Fitting a Helical Minibinder to an Hpt Domain

A shallow site made of helices poses a chemical problem: a binder must cover exposed hydrocarbon without stranding nearby polar groups away from water. The target here, an Hpt domain-containing protein from Aquimonas, presents leucines and alanines among serines, tyrosines and charged residues. All structures and binding outcomes that follow are computed, not measured.

Target sequence: MSIDGFDSLLALYRLALKDKRLKLRRYMASIREAASNEAAEADVTELRGMLHKMAGSAGAYGFPEVSDKARAIERQWIAWIKSPAEARRPVQALCAELLTPTLELLVLIDKAIAAASQATEEQEDP

Starting binder, 64 residues: SEAIRRYNRIYRELNPNPEDSPAITKAKLMELAEALGVPVDPDASLSDVIQRLKDWLKEQLRRQ

This is the structural model for those sequences.
Amino acid sequence: MSIDGFDSLLALYRLALKDKRLKLRRYMASIREAASNEAAEADVTELRGMLHKMAGSAGAYGFPEVSDKARAIERQWIAWIKSPAEARRPVQALCAELLTPTLELLVLIDKAIAAASQATEEQEDP
Amino acid sequence: SEAIRRYNRIYRELNPNPEDSPAITKAKLMELAEALGVPVDPDASLSDVIQRLKDWLKEQLRRQ
Repeated sequence: MSIDGFDSLLALYRLALKDKRLKLRRYMASIREAASNEAAEADVTELRGMLHKMAGSAGAYGFPEVSDKARAIERQWIAWIKSPAEARRPVQALCAELLTPTLELLVLIDKAIAAASQATEEQEDP
Repeated sequence: SEAIRRYNRIYRELNPNPEDSPAITKAKLMELAEALGVPVDPDASLSDVIQRLKDWLKEQLRRQ
């Protein structure tokens, strides 16, 4: 991969991380406010998918802490999804347990955004 | 490649900025896609526009 091509992908990845950061906050709020496990299922499914993609791409771009944290949180949501509906714990309880790890993930995302911006700026100097 | 250099020139001119709102970011990336001839649904989400441009970049890199 050429340096120009990787820099282009990295710059676009930075924008993708900003979008995912916003969506992560919104999914957590929506799940916390859900009236029932059934009402939360679509948002949980979407959040799990987003965490899965985030873990894969973060590893590829050299952000293993983002990747590892996203994967750890994803595993908890996978376990909830795989539980039979009648045996599932209240989604609000899991959401509350995952609040601190999710806030930690948001900090790691901010660090990755900053690192990606700095790398592209360093390529400008002749 | 010339395609990637053209992408980079237009991207730099549009200057997607960390302080841009999601709506402004989407508008800039839609303009980039239009200039490159990359088809994107006008109703696509920001995340869809980003994914389409990522896929286009990856395809250009494979052709090198």

The binder initially meets the target's Asp4 to Asp19 stretch with three helices and a loop. Each variant is made from the running best, which is at first this starting design.

The first variant has glutamate in place of Gln51 and asparagine in place of Lys58, and is predicted to bind more tightly. Both lie in the binder's third helix. Position 51 has no steady contact before or after, while Asn58 rests against target Leu9, which the lysine only grazed. Closer packing or a more negative charge could be responsible. Both mutations are carried forward.

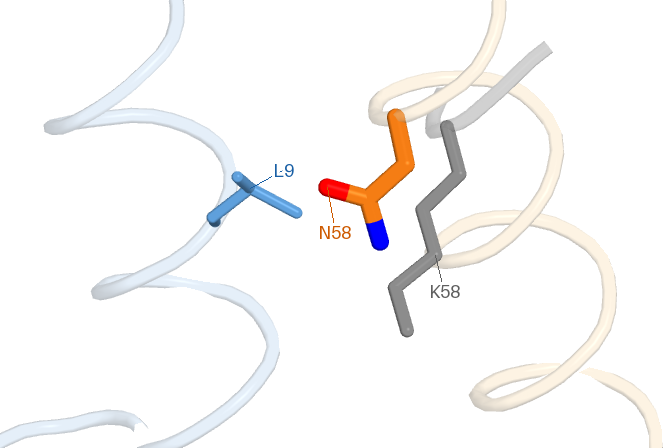
Asparagine in place of Lys58 beside target Leu9, with the old side chain gray, the new one orange and target residues blue. Here and below, any dashes link polar atoms that lie close in one sampled model; the text goes by what most predictions agree on, which may be fewer bonds.

With phenylalanine in place of Tyr11, in the first helix, we see looser predicted binding. Either ring lies against target Ala11 and Leu15, so the contacts do not explain why losing the hydroxyl matters.

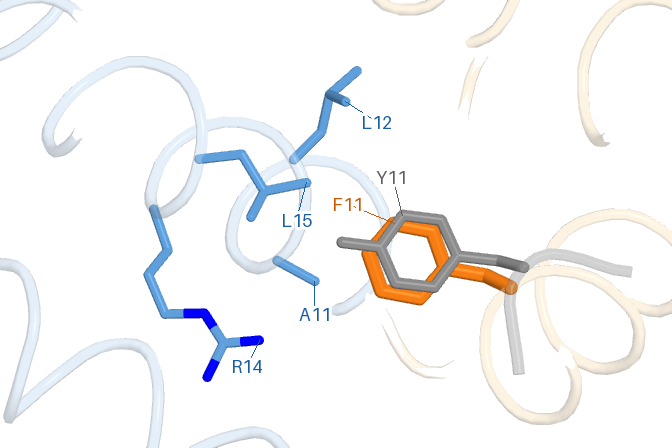
Phenylalanine in place of Tyr11, with target Ala11, Leu12, Arg14 and Leu15.

Phenylalanine in place of Leu53 registers as a predicted loss. This third-helix leucine only brushes target Leu12, yet the variant cannot be placed reliably on the target. The ring may disturb packing among the binder's own helices.

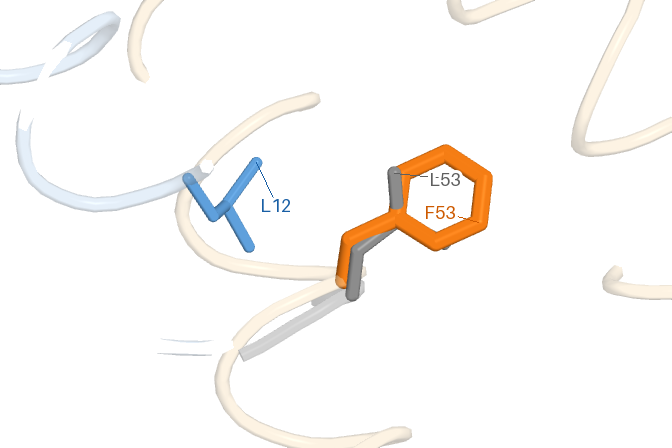
Phenylalanine in place of Leu53, near target Leu12.

Against the running best, glutamine in place of Leu29 with isoleucine in place of Leu57 is predicted to make a far poorer binder. Leu29, in the second helix, covers target Leu15, and Leu57, in the third, covers target Ser8 and Leu9. The variant has no dependable binding arrangement. One mutation makes a nonpolar contact polar and the other moves a branch next to the backbone, and either could be at fault.

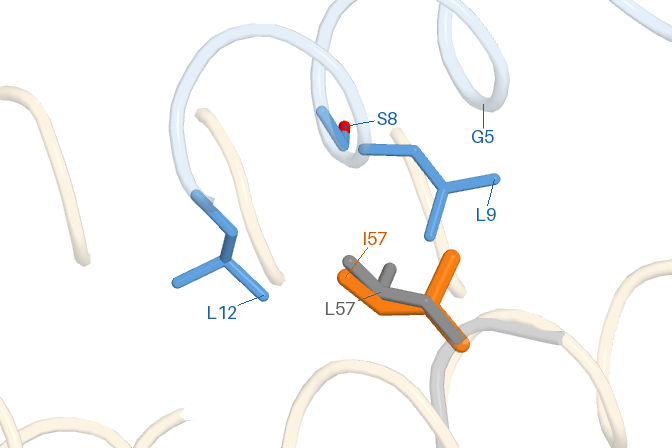
Isoleucine in place of Leu57, laid onto the earlier pose, with target Gly5, Ser8, Leu9 and Leu12.

The prediction for phenylalanine alone in place of Leu57 is a large loss. Leucine's fit against target Ser8 and Leu9 gives way to an uncertain placement. Both side chains are hydrophobic, so size and shape probably matter here.

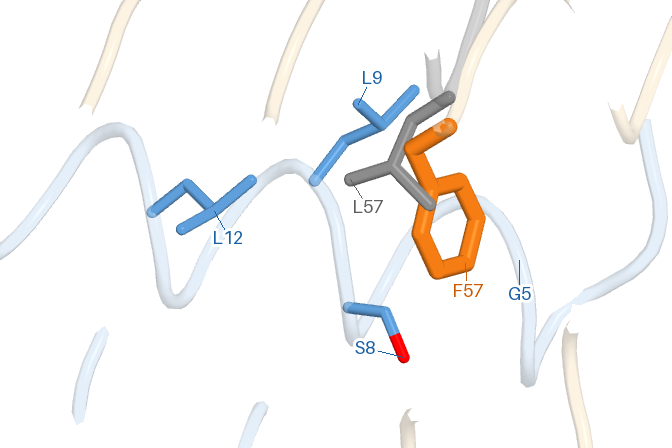
Phenylalanine in place of Leu57, with target Gly5, Ser8, Leu9 and Leu12.

Methionine in place of Ile4, together with phenylalanine in place of Leu57, produces much looser predicted binding. Ile4, in the first helix, lies on target Asp4 and Gly5. The complex is again poorly defined, so the flexible methionine does not appear to compensate for the ring.

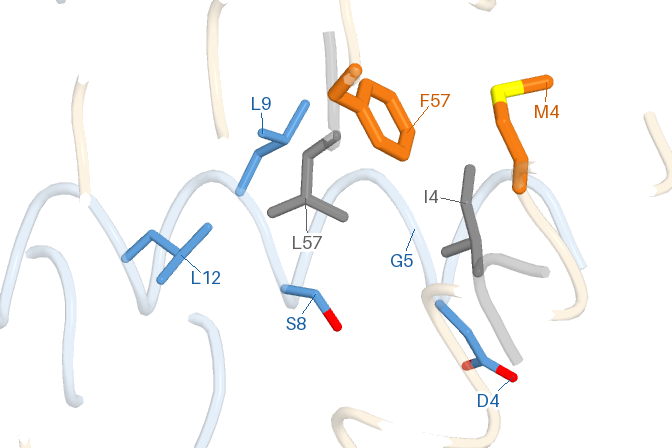
Methionine in place of Ile4 and phenylalanine in place of Leu57, with target Asp4, Gly5, Ser8, Leu9 and Leu12.

A binder with lysine in place of Arg5 and isoleucine in place of Tyr11 is expected to bind far more loosely. No reliable complex emerges. Arg5 scarcely reaches target Asp4 and its charge is conserved, so the likelier cause is the loss of the broad ring over target Ala11 and Leu15, though the mutations are not separated.

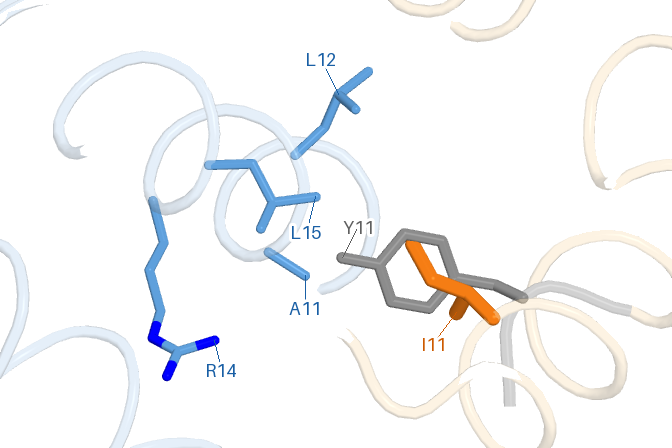
Isoleucine in place of Tyr11, with target Ala11, Leu12, Arg14 and Leu15.

If we introduce methionine in place of Tyr7 and threonine in place of Leu57, predicted binding falls sharply. The original residues meet target Ser8 from the first and third helices, and Leu57 also covers target Leu9. Shrinking both may leave this patch poorly covered, which would account for the variant's uncertain position.

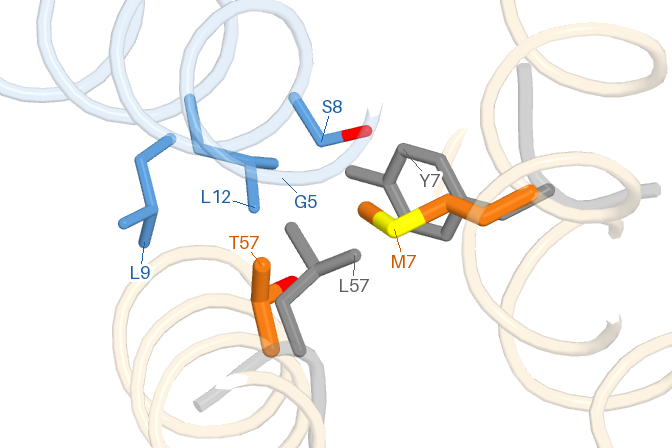
Methionine in place of Tyr7 and threonine in place of Leu57, with target Gly5, Ser8, Leu9 and Leu12.

Tyrosine in place of Asn8 with leucine in place of Ile50 registers as a large predicted loss. Asn8, in the first helix, hydrogen-bonds to target Ser8, while Ile50, in the third, sits on target Leu15 and Ala16. The variant finds no convincing fit, perhaps because of the bulky ring, the altered branching or both.

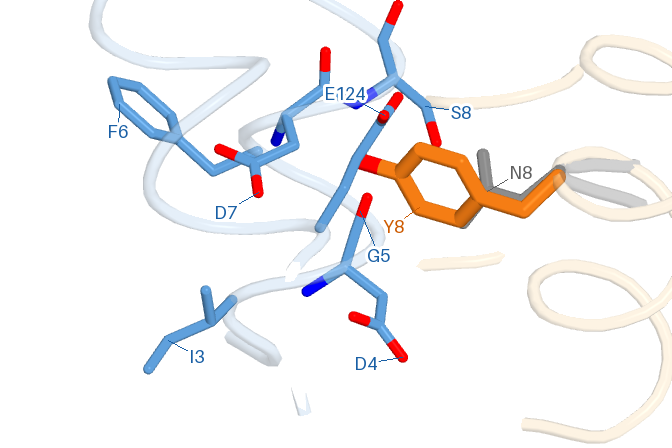
Tyrosine in place of Asn8, laid onto the earlier pose, with target Ile3 to Ser8 and Glu124.

Glutamate in place of Lys54 is predicted to make a better binder. This third-helix lysine only skims target Leu9, Leu12 and Tyr61. The glutamate lies against target Leu12 and hydrogen-bonds to target Tyr61, and the binder's Glu51 gains a salt bridge to target Lys53. A carboxylate can accept a bond from a tyrosine hydroxyl, and its charge probably suits the nearby target lysines. This variant becomes the running best.

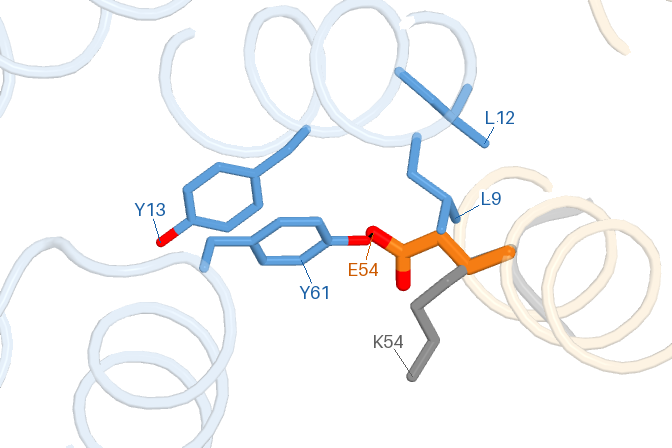
Glutamate in place of Lys54, with target Leu9, Leu12, Tyr13 and Tyr61.

The prediction for asparagine in place of Tyr7 is a large loss. The ring that rested on target Ser8 is gone, and the binder's position becomes doubtful. A short amide probably cannot cover the same surface.

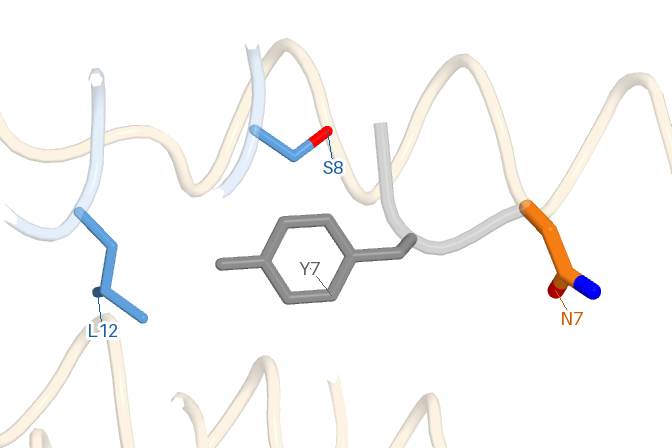
Asparagine in place of Tyr7, laid onto the earlier pose, with target Ser8 and Leu12.

Histidine in place of Leu46, with asparagine in place of Glu54, produces far weaker predicted binding. Leu46, early in the third helix, rests on target Asp19, while Glu54 engages target Leu12 and Tyr61. Asparagine is shorter than glutamate and uncharged, but with no trustworthy model of this complex, its effect cannot be separated from that of histidine.

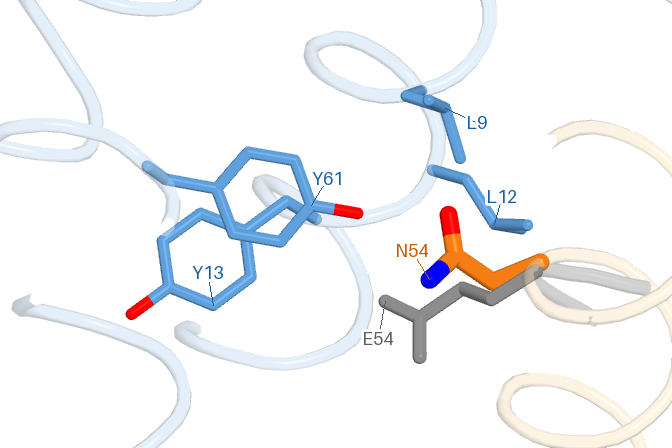
Asparagine in place of Glu54, laid onto the earlier pose, with target Leu9, Leu12, Tyr13 and Tyr61.

With lysine in place of Leu53, the binder is expected to bind much more loosely. The light contact with target Leu12 gives way to an ill-defined complex. As with phenylalanine, the position seems to need a close nonpolar fit, and burying a charge there would be costly.

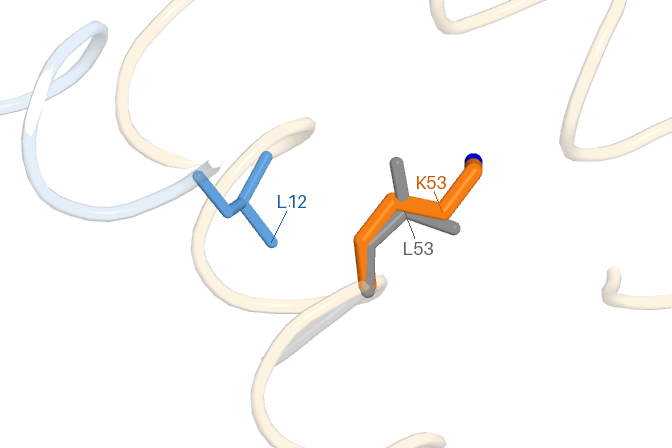
Lysine in place of Leu53, laid onto the earlier pose, near target Leu12.

If we put tyrosine in place of Leu61, late in the third helix, we see looser predicted binding. Leucine touches target Gly5 and Leu9, whereas tyrosine keeps only Gly5. The lost leucine-to-leucine contact is a plausible cause.

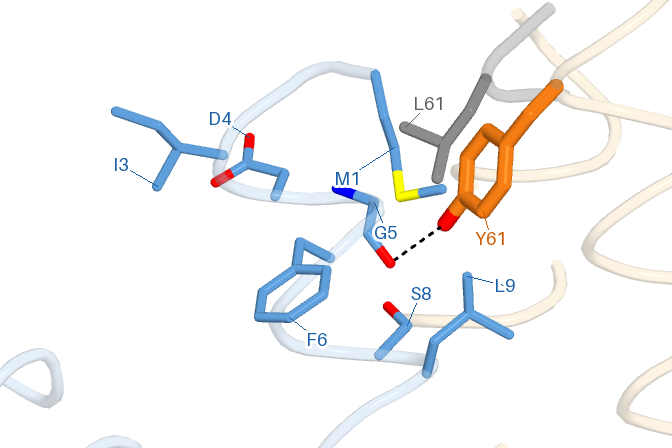
Tyrosine in place of Leu61, with target Met1, Ile3 to Phe6, Ser8 and Leu9.

Lysine in place of Glu51 with isoleucine in place of Leu53 registers as a predicted loss. Ile53 sits more fully on target Leu12, but the salt bridge from position 51 to target Lys53 disappears. The binder's Glu54 also leaves target Leu12, and its Ile4 leaves target Gly5. Charge reversal beside a lysine is a reasonable suspect, although isoleucine may contribute.

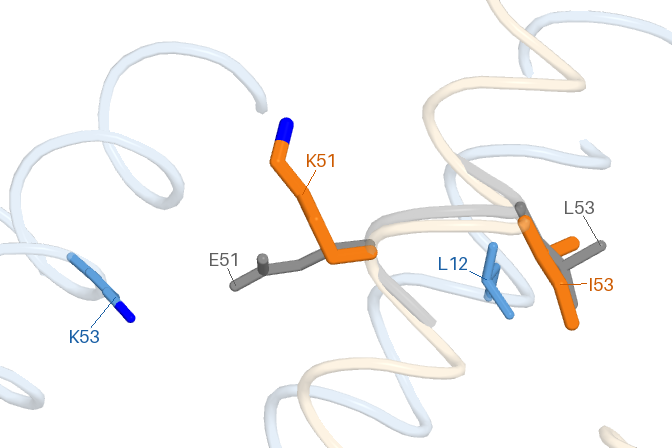
Lysine in place of Glu51 and isoleucine in place of Leu53, with target Leu12 and Lys53.

Tryptophan in place of Tyr7 with phenylalanine in place of Leu57 is predicted to make a poorer binder. The binder shifts, with Trp7 hydrogen-bonding to target Ser8 and covering target Leu9 and Leu12, and Phe57 lying on target Gly5 and Leu9. The binder's Tyr11 trades target Ala11 for Ser8 and Leu12, and its Ser45 bonds to target Lys23, but its Asn8 loses the bond to target Ser8. Tryptophan may help accommodate Phe57, yet the new contacts do not add up to a gain.

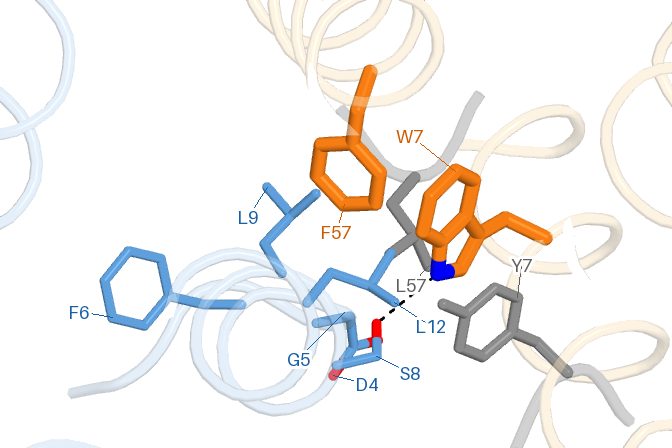
Tryptophan in place of Tyr7 and phenylalanine in place of Leu57, with target Asp4 to Phe6, Ser8, Leu9 and Leu12.

The prediction for proline in place of Asn8 with leucine in place of Thr25 is a large gain. Pro8 gives up the hydrogen bond to target Ser8 and nestles against target Gly5, whose lack of a side chain allows close approach. In the second helix, Leu25 covers target Leu15, which threonine hardly reached. The binder shifts, so that its Tyr7 bonds to the backbone of target Ser8 and reaches target Leu9, and its Tyr11 meets target Ser8. Its Ile4 leaves target Asp4 and Gly5, and its Leu29 leaves target Leu12. Better nonpolar packing and the new orientation may both contribute, and neither mutation can be credited alone. Both are carried forward.

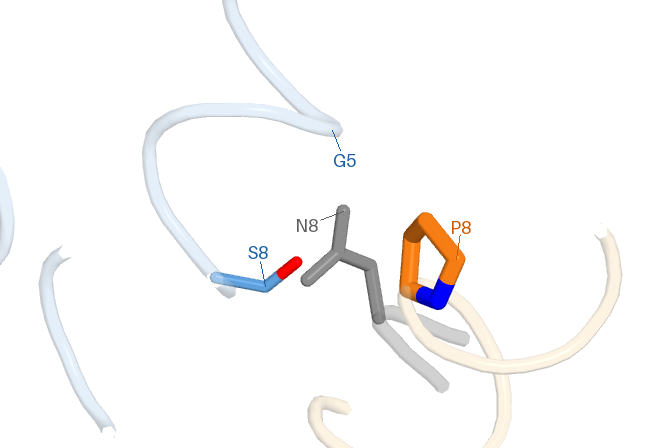
Proline in place of Asn8, with the old binder laid onto the new pose, beside target Gly5 and Ser8.

Phenylalanine in place of Tyr7, with arginine in place of Asn15, produces looser predicted binding. Loop position 15 has no steady contact in either form. Phe7 still covers target Ser8, Leu9 and Leu12, and the binder's Leu61 gains target Leu9, but the hydrogen bond to the target Ser8 backbone is lost. The missing hydroxyl is the likelier cause, though arginine is not excluded.

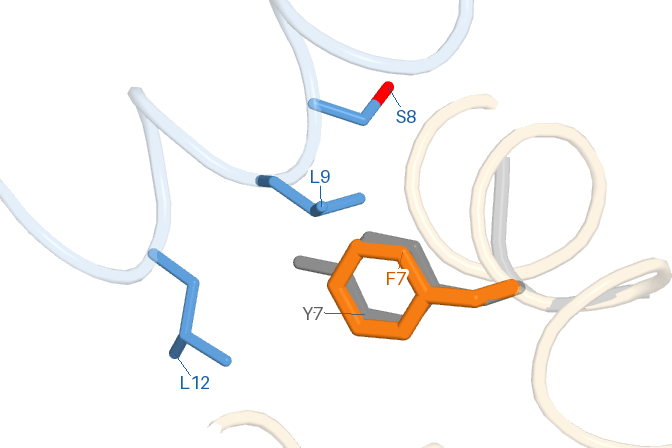
Phenylalanine in place of Tyr7, with target Ser8, Leu9 and Leu12.

The best design overall therefore carries Pro8, Leu25, Glu51, Glu54 and Asn58. Its interface is modelled with confidence, and it is predicted to bind far better than the starting design.

Final binder: SEAIRRYPRIYRELNPNPEDSPAILKAKLMELAEALGVPVDPDASLSDVIERLEDWLNEQLRRQ

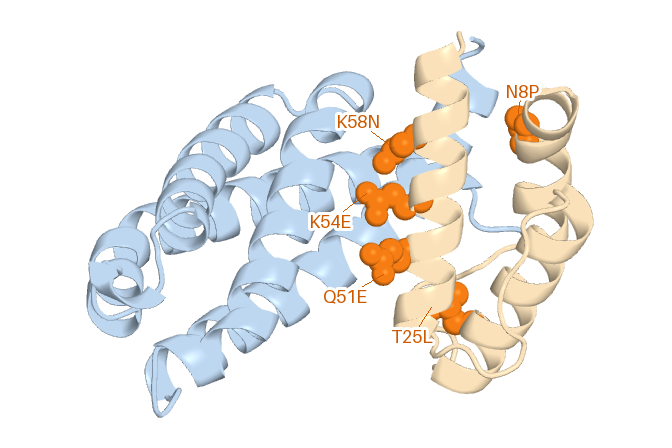
The final complex, with the target pale blue, the binder pale orange and side chains that differ from the start as orange spheres.

The predictions favor closely fitted hydrophobic cover for the target's Leu9, Leu12, Leu15 and Ala16. On the binder, this means leucine at 25, 29, 53 and 57 and isoleucine at 50, with Leu61 against target Tyr61. They favor tyrosine at 7 and 11, with the Tyr7 hydroxyl bonded to the target backbone, and, alongside Leu25, a compact proline at 8 facing target Gly5.

Around this center, the predictions favor acidic and hydrogen-bonding side chains. In the final model, the binder's Glu51 pairs with target Lys23 and Lys53, Glu54 with target Lys20, and Asp55 with target Lys53. The binder's Ser47 bonds to target Asp19 and Lys23, and its Asn58 to target Tyr61. The changes to avoid are aromatic rings at 53, 57 or 61, lysine at 53 or 54 and probably at 51, and loss of either tyrosine's ring or hydroxyl.